The nanobody covers a mixed surface on its target, an archaeal DUF59 domain-containing protein. A helix and a neighbouring strand form a hydrophobic patch, bordered by a polar, acidic loop. Further along, strands present arginines, a lysine and a tryptophan.

Target sequence: MSRKKRDYAARNLARILKERTDPHGYPMNDEGIVRRLTISDEGDVKMWLKPKMAHCPCCLHDMLLLKEEIGSQRGVSSVKFKIVDIPGSEEWDAALS

Starting nanobody: EVQLVESGGGVVQPGGSLRLSCAASGSAFSSSRLAWYRQAPGKQRELVALIYDDDITNSADSVKGRFTISRVNAKDTVYLQMNSLRPEDTALYYCYMSYVEDDTTKEYWGQGTLVTVSS

Modelled complex:
């Protein structure tokens, strides 16, 4: 059932985001890094993310690891990131595609 | 322009309950990230609970199991149900809303509603 799949994805995402910090030590949930989050009934995850710095290779690498971690979770069929609120977001989007 | 109006604060005895409401005016509520923050005198503002546009929620460990955030998109309203209140929950509680427009986040804060827990 597609709603059941989404529910697994939502629980796993909530756990990951609660436990995870960015490379600068800021919690993912309360420093405004995750600006928007949607999950389809089919488990397609889309996240809009604001990096703390526009030129931060460690932040980009961390987001690649996060994408892989989310993509391995029960209920998740796909993961897409969209970078917002910084100049040069298109380069980040390309690196995270 | 989005405006956020909190209500439901007040004075309550320890162990009591309150329900905070925050009504949004303007567009984009259903696609927004919503949260409640609080600030006690002499302390930094802290996140209490958040809810994403697909109803994924998280809350601070200090309120887990006692506070529940919820939203009703048809009413453009987010709620914070606060149960088993303690004196340390005394604070000014703020409603927060953000949404993404044209790859830019717009953020809005309410004026705050005071919650006082004392005997």
């Amino acid at each position: 059932m597609s709603r059941k799949k989404r529910d697994y994805a939502a629980r796993n995402l909530a756990r990951i985001l609660k436990e995870r910090t960015d490379p600068h030590g800021y919690p993912m949930n309360d420093e405004g890094i995750v600006r928007r989050l949607t999950i389809s009934d089919e488990g397609d995850v889309k996240m809009w993310l604001k990096p703390k710095m526009a030129h931060c290779p460690c932040c980009l690498h961390d987001m690649l690891l996060l994408k892989e971690e989310i993509g391995s979770q029960r209920g998740v069929s796909s993961v897409k990131f969209k970078i917002v609120d910084i100049p040069g977001s298109e380069e980040w989007d390309a690196a995270l595609s | 322009e989005v405006q956020l109006v909190e209500s439901g604060g007040g004075v309550v005895q320890p162990g009591g309950s309150l329900r905070l409401s925050c009504a949004a005016s303007g567009s984009a509520f259903s696609s927004s990230r919503l949260a409640w923050y609080r600030q006690a005198p002499g302390k930094q503002r802290e996140l209490v609970a958040l809810i994403y546009d697909d109803d994924i929620t998280n809350s601070a460990d200090s309120v887990k199991g006692r506070f529940t955030i919820s939203r009703v998109n048809a009413k453009d309203t987010v709620y914070l149900q606060m149960n088993s209140l303690r004196p340390e929950d005394t604070a000014l509680y703020y409603c927060y809303m953000s949404y993404v427009e044209d790859d830019t986040t717009k953020e809005y804060w309410g004026q705050g509603t005071l919650v006082t827990v004392s005997s």

All structures here are computed, and each change in binding is a model's prediction about the interface, not a measurement. Residues are numbered sequentially along each chain, without an antibody numbering scheme. Each mutant is made from the best design so far, called the baseline, and compared with it.

## Mutant 1: R33L, D53E, D54A

Together, R33L in CDR1 and D53E and D54A in CDR2 are predicted to be beneficial. Binder Arg33 hydrogen bonds to the backbone of target Asn29 and Val34, whereas leucine only grazes that region. The longer Glu53 keeps the salt bridge to target Arg36 and also reaches Thr38. Ala54 trades a hydrogen bond to the backbone of target Ile39 for packing against that residue.

Shedding charges beside a hydrophobic patch may help, though no single swap can be credited. All three enter the baseline.

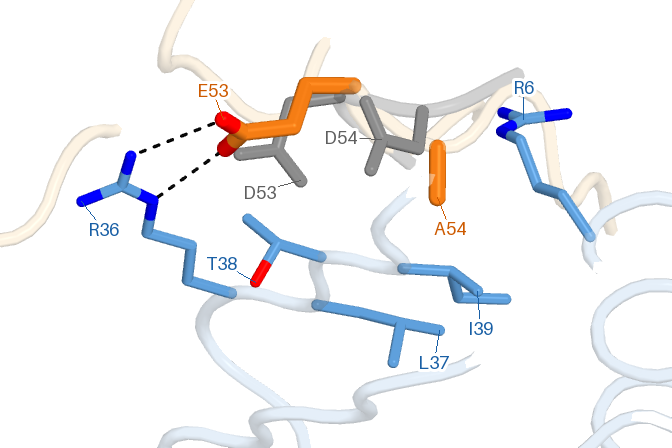
D54A and D53E beside target Arg6, Arg36, Thr38 and Ile39, with old side chains gray, new ones orange and target residues blue. The close-ups each come from a single predicted structure, whose polar contacts are dashed; the text goes by what most predictions agree on, which may be fewer bonds.

## Mutant 2: N58F, E107K

Pairing N58F in CDR2 with E107K in CDR3 is predicted to be strongly deleterious. In the baseline, binder Asn58 hydrogen bonds to target Asn29, and binder Glu107 forms a salt bridge with target Arg35. Neither new side chain can make the same bond, but the mutant cannot be placed reliably on the target, so the cause is uncertain. The baseline stands.

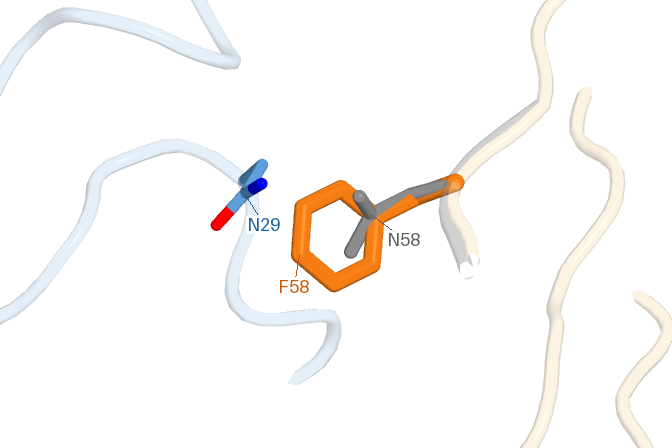
N58F near target Asn29, with the mutant laid onto the baseline's pose.

## Mutant 3: S32A, V100I

The swaps S32A and V100I are predicted to be neutral. Position 32 in CDR1 makes no lasting contact as either serine or alanine. In CDR3, Val100 rests against target Arg35 and Trp48, while the larger isoleucine keeps Trp48 and exchanges Arg35 for Arg36 and Val84. This looks like an even trade, and neither swap is kept.

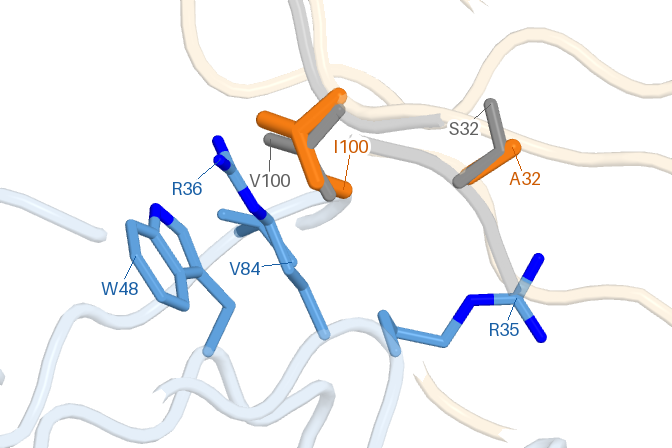
V100I and S32A, shown with target Arg35, Arg36, Trp48 and Val84.

## Mutant 4: D55G, N58F

Combining D55G and N58F in CDR2 is predicted to be beneficial. Where binder Asn58 meets only target Asn29, phenylalanine also lies against Ala14, Leu17 and Lys18 of the target helix. Binder Asp55 merely brushes target Arg6, and glycine makes no steady contact.

Burying an aromatic ring against the helix plausibly repays the lost hydrogen bond to target Asn29. Glycine may also help the CDR2 loop turn, and the two effects cannot be separated. Both swaps are carried forward.

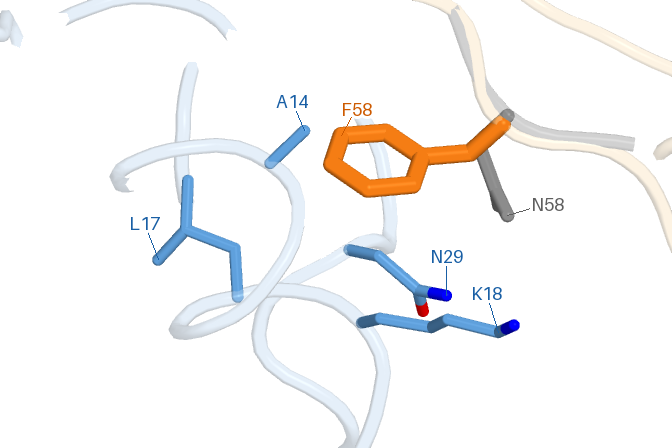
N58F with target Ala14, Leu17, Lys18 and Asn29.

## Mutant 5: Y52S, D103Q

A strongly deleterious effect is predicted for Y52S with D103Q. Tyr52 in CDR2 lies against target Val34, Arg36 and Leu37 and hydrogen bonds to the Val34 backbone. Asp103 in CDR3 forms a salt bridge with target Lys82 and pairs backbone to backbone with target Asp85.

Serine removes the ring and glutamine removes the charge. Either loss could matter, and with no trustworthy pose the new contacts are unknown. Both swaps are dropped.

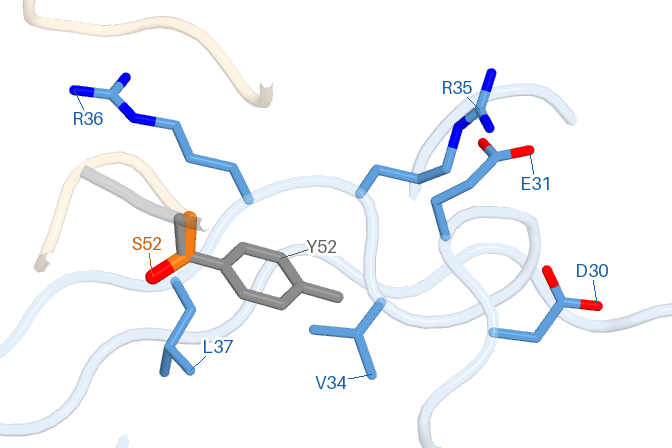
Y52S overlaid on the baseline's pose, among target Asp30, Glu31 and Val34 to Leu37.

## Mutant 6: A54W, T104K

The mutant carrying A54W and T104K is predicted to be strongly deleterious. Binder Trp54 touches target Arg6, Thr38 and Ile39, but loses the backbone hydrogen bond that alanine makes to Arg6. In CDR3, Lys104 skims target Asp85 just as threonine does, while neighbouring Asp103 loses its salt bridge to target Lys82 and bonds to target Ser89.

Binder Ile56 also parts from target Leu13. The bulky indole may displace CDR2, or the added positive charge may disturb CDR3. The baseline is unchanged.

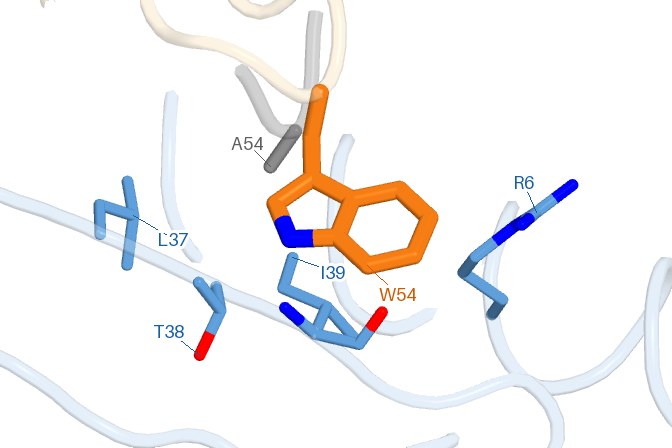
A54W beside target Arg6, Leu37, Thr38 and Ile39.

## Mutant 7: Y52H, V100M

Y52H and V100M together are predicted to be highly deleterious. Binder His52 still touches target Val34 and Leu37, but lacks tyrosine's hydrogen bond and its contact with Arg36. Binder Met100 shifts from target Arg35 to Arg36 and Val84 while keeping Trp48, and binder Asp103 loses its backbone bond to target Asp85.

Isoleucine makes the same shift in neutral mutant 3, so the shorter, more polar ring at position 52 is the likelier cause. Neither swap is retained.

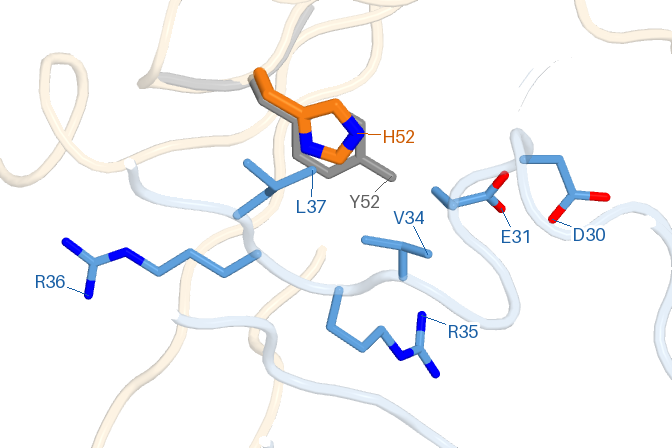
Y52H with target residues including Val34, Arg36 and Leu37.

## Mutant 8: Y52L, F58L, D103E

For Y52L, F58L and D103E, the prediction is strongly deleterious. No dependable pose emerges, so only the old contacts offer clues. The leucines remain hydrophobic but lack the broad, flat faces that the binder's rings present to the target's strand and helix. Binder Glu103 keeps the charge that pairs with target Lys82, on a longer arm. Preserving general chemical character seems insufficient for this combination, which is discarded.

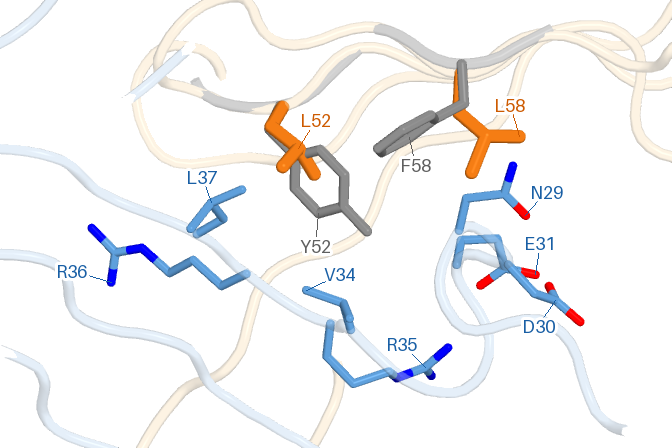
F58L and Y52L laid onto the baseline's pose, near target Asn29 to Glu31 and Val34 to Leu37.

## Mutant 9: Y52A, F58R

Making Y52A alongside F58R is predicted to be severely deleterious. Again the binder's placement is uncertain. Alanine cannot fill the space tyrosine occupies beside target Val34 and Leu37, and arginine would bring a positive charge toward target Leu17 and Lys18. Both are plausible costs, and the baseline keeps its rings.

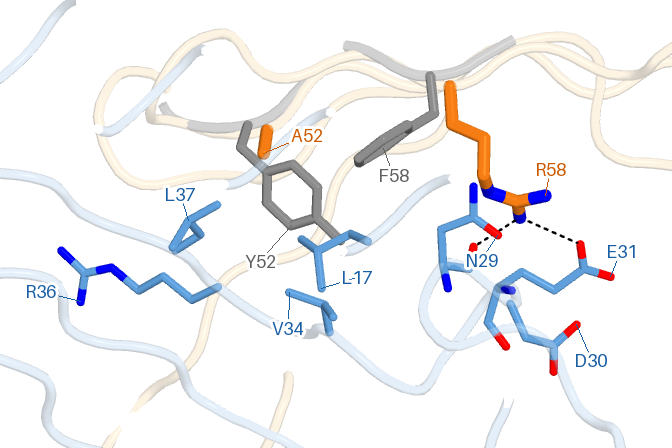
F58R and Y52A with target residues including Leu17, Asn29, Val34 and Leu37.

## Mutant 10: L33I, F58Y, T104I

The trio L33I, F58Y and T104I is predicted to be deleterious. Binder Tyr58 leaves the target helix and touches only loop residues Asn29 and Asp30, perhaps because its hydroxyl is awkward to bury. Binder Tyr52 switches its hydrogen bond from target Val34 to Asn29.

Binder position 33 moves from target Glu31 to Arg35, while position 104 stays marginal. New CDR2 hydrogen bonds to the backbone of target Leu37 apparently do not compensate, and the mutant is set aside.

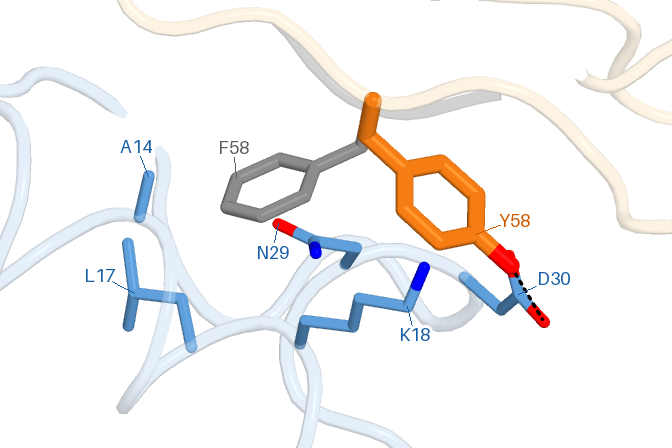
F58Y with target Ala14, Leu17, Lys18, Asn29 and Asp30.

## Mutant 11: S32A, E107K

S32A with E107K is predicted to be beneficial. Binder Glu107 pairs with target Arg35 but also sits near the like-charged target Glu31. Lysine removes that repulsion, at the price of losing the salt bridge and facing Arg35's positive charge. Binder Ala32 makes no steady contact, and binder Tyr52 gains a hydrogen bond to the backbone of target Asp30.

A better fit to the acidic loop is possible, but the contacts do not fully explain the gain. Both swaps join the baseline. It now contains the pair that fares badly in mutant 2, here accompanied by D55G and S32A, so context evidently matters.

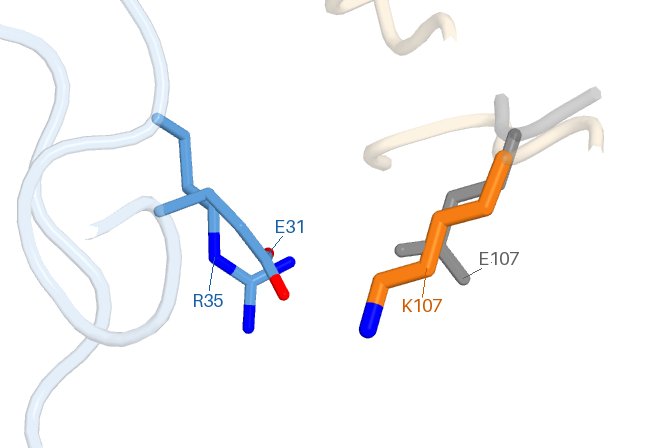
E107K with target Glu31 and Arg35.

## Mutant 12: Y52W, K107Q

Introducing Y52W and K107Q is predicted to be strongly deleterious. Binder Trp52 additionally reaches target Leu17 and Asn29 and keeps the bond to Val34, but loses the one to Asp30. Binder Leu47 and Leu50 also leave target Asp30, and binder Phe58 leaves target Ala14. Gln107 has no stable partner on the target.

The larger ring may gain its contacts at its neighbours' expense, although losing the lysine could contribute. The baseline holds.

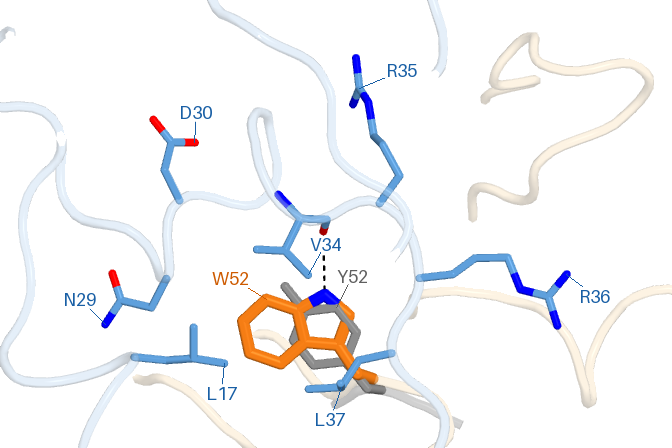
Y52W among target residues including Leu17, Asn29, Asp30 and Val34.

## Mutant 13: L34M, V100I

A neutral result is predicted for L34M with V100I. Binder position 34 in CDR1 has no steady contact before or after the swap. Binder Ile100 again meets target Arg36, Trp48 and Val84 while giving up Arg35, which suggests that either branched side chain can serve here. Neither swap is adopted.

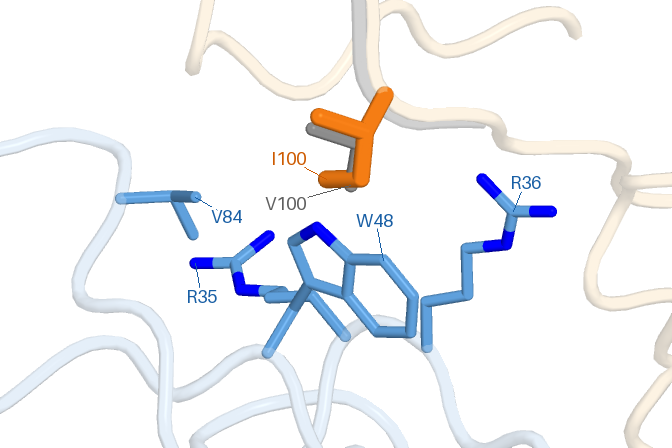
V100I beside target Arg35, Arg36, Trp48 and Val84.

## Mutant 14: L33V, V100I

L33V combined with V100I is predicted to be deleterious. Binder Leu33 rests against target Glu31, whereas the shorter valine only skirts Glu31, Arg35 and Arg36. Binder Ile100 contacts target Arg35, Trp48 and Val84. Because V100I appears in two neutral mutants, the lost reach at position 33 is the more likely explanation. The baseline stays.

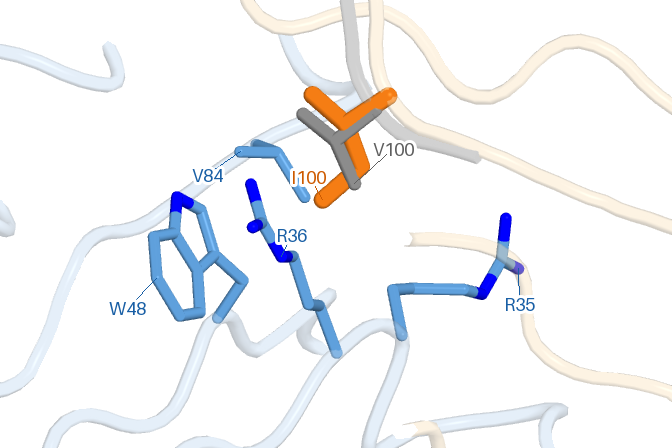
V100I with target Arg35, Arg36, Trp48 and Val84.

## Mutant 15: A54S, F58D, K107D

Taken together, A54S, F58D and K107D are predicted to be deleterious. Binder Asp58 forms a salt bridge with target Lys18 and a hydrogen bond with Asn29, but abandons Ala14 and Leu17. Binder Asp107 pairs with target Arg35, while binder Ser54 gains a backbone bond to target Leu37 and loses touch with Ile39. Some contacts with target Asp30 and Glu31 also disappear.

Polar bonds must compete with water, so the new ones may not repay the lost hydrophobic packing. None of the swaps is kept.

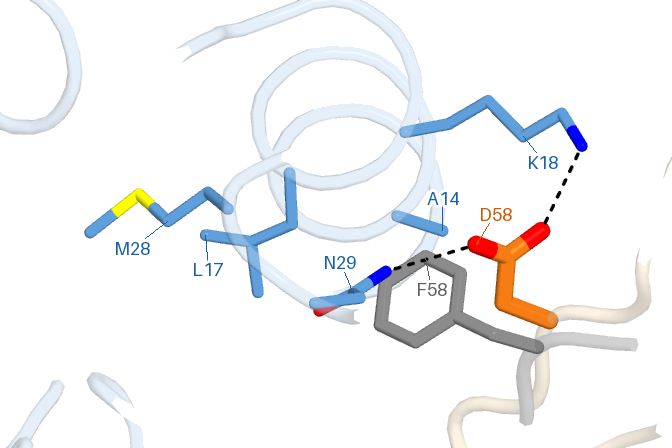
F58D with target Ala14, Leu17, Lys18, Met28 and Asn29.

## Mutant 16: L50N, F58S

The CDR2 swaps L50N and F58S are predicted to be strongly deleterious. Binder Ser58 touches only target Asn29, giving up the helix. Binder Asn50 hydrogen bonds to the backbone of that same residue but loses leucine's packing against target Asp30, with which binder Leu47 and Tyr52 also lose interactions. Small polar side chains probably cover this surface too thinly, and the baseline remains.

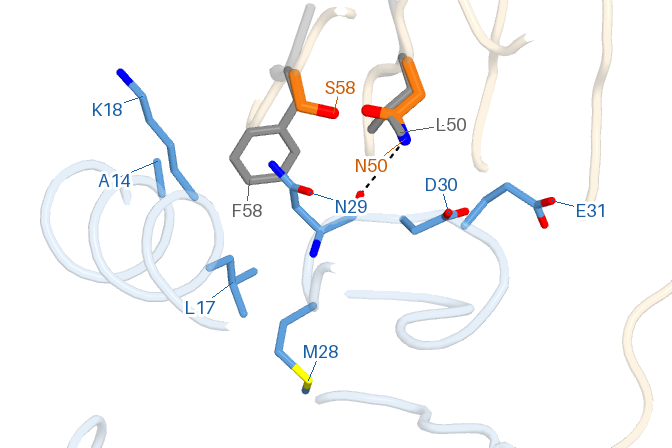
F58S and L50N with target Ala14, Leu17, Lys18 and Met28 to Glu31.

## The resulting design

The best design is mutant 11, which carries S32A, R33L, D53E, D54A, D55G, N58F and E107K. Its interface is confidently modelled, and its predicted binding is far better than that of the starting nanobody.

Final sequence: EVQLVESGGGVVQPGGSLRLSCAASGSAFSSALLAWYRQAPGKQRELVALIYEAGITFSADSVKGRFTISRVNAKDTVYLQMNSLRPEDTALYYCYMSYVEDDTTKKYWGQGTLVTVSS

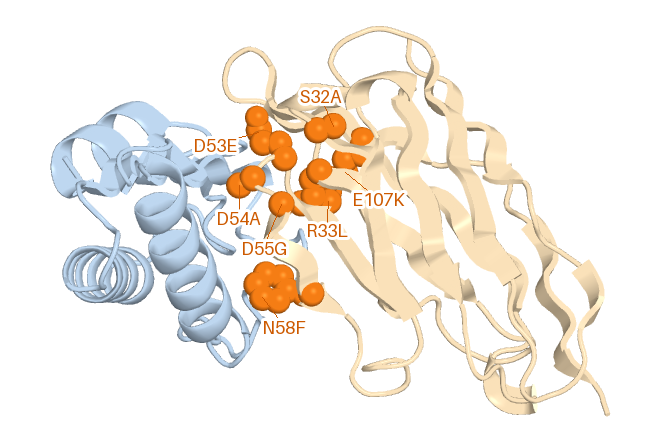
The final complex, with the target pale blue, the binder pale orange and side chains that differ from the start as orange spheres.

## What this target wants

The predictions favor an interface built around two CDR2 rings. Binder Tyr52 combines packing on target Val34, Arg36 and Leu37 with hydrogen bonds to the target backbone, and binder Phe58 covers the target helix alongside binder Ile56. Every mutant replacing either ring fares worse, though always with other swaps present.

Around these rings, the favored binder has leucines at 33 and 50 against the acidic loop, glutamate at 53 for target Arg36, and small residues at 54 and 55. In CDR3, valine or isoleucine at 100 suits target Trp48, while binder Asp103 and Thr105 engage target Lys82 and Asp85. Lysine at binder position 107 is favored only in the later background.

The predictions argue against shrinking or enlarging the binder's ring at 52, adding polarity at 50 or 58, shortening 33 and crowding 54. They also discourage giving up hydrophobic coverage merely to add salt bridges.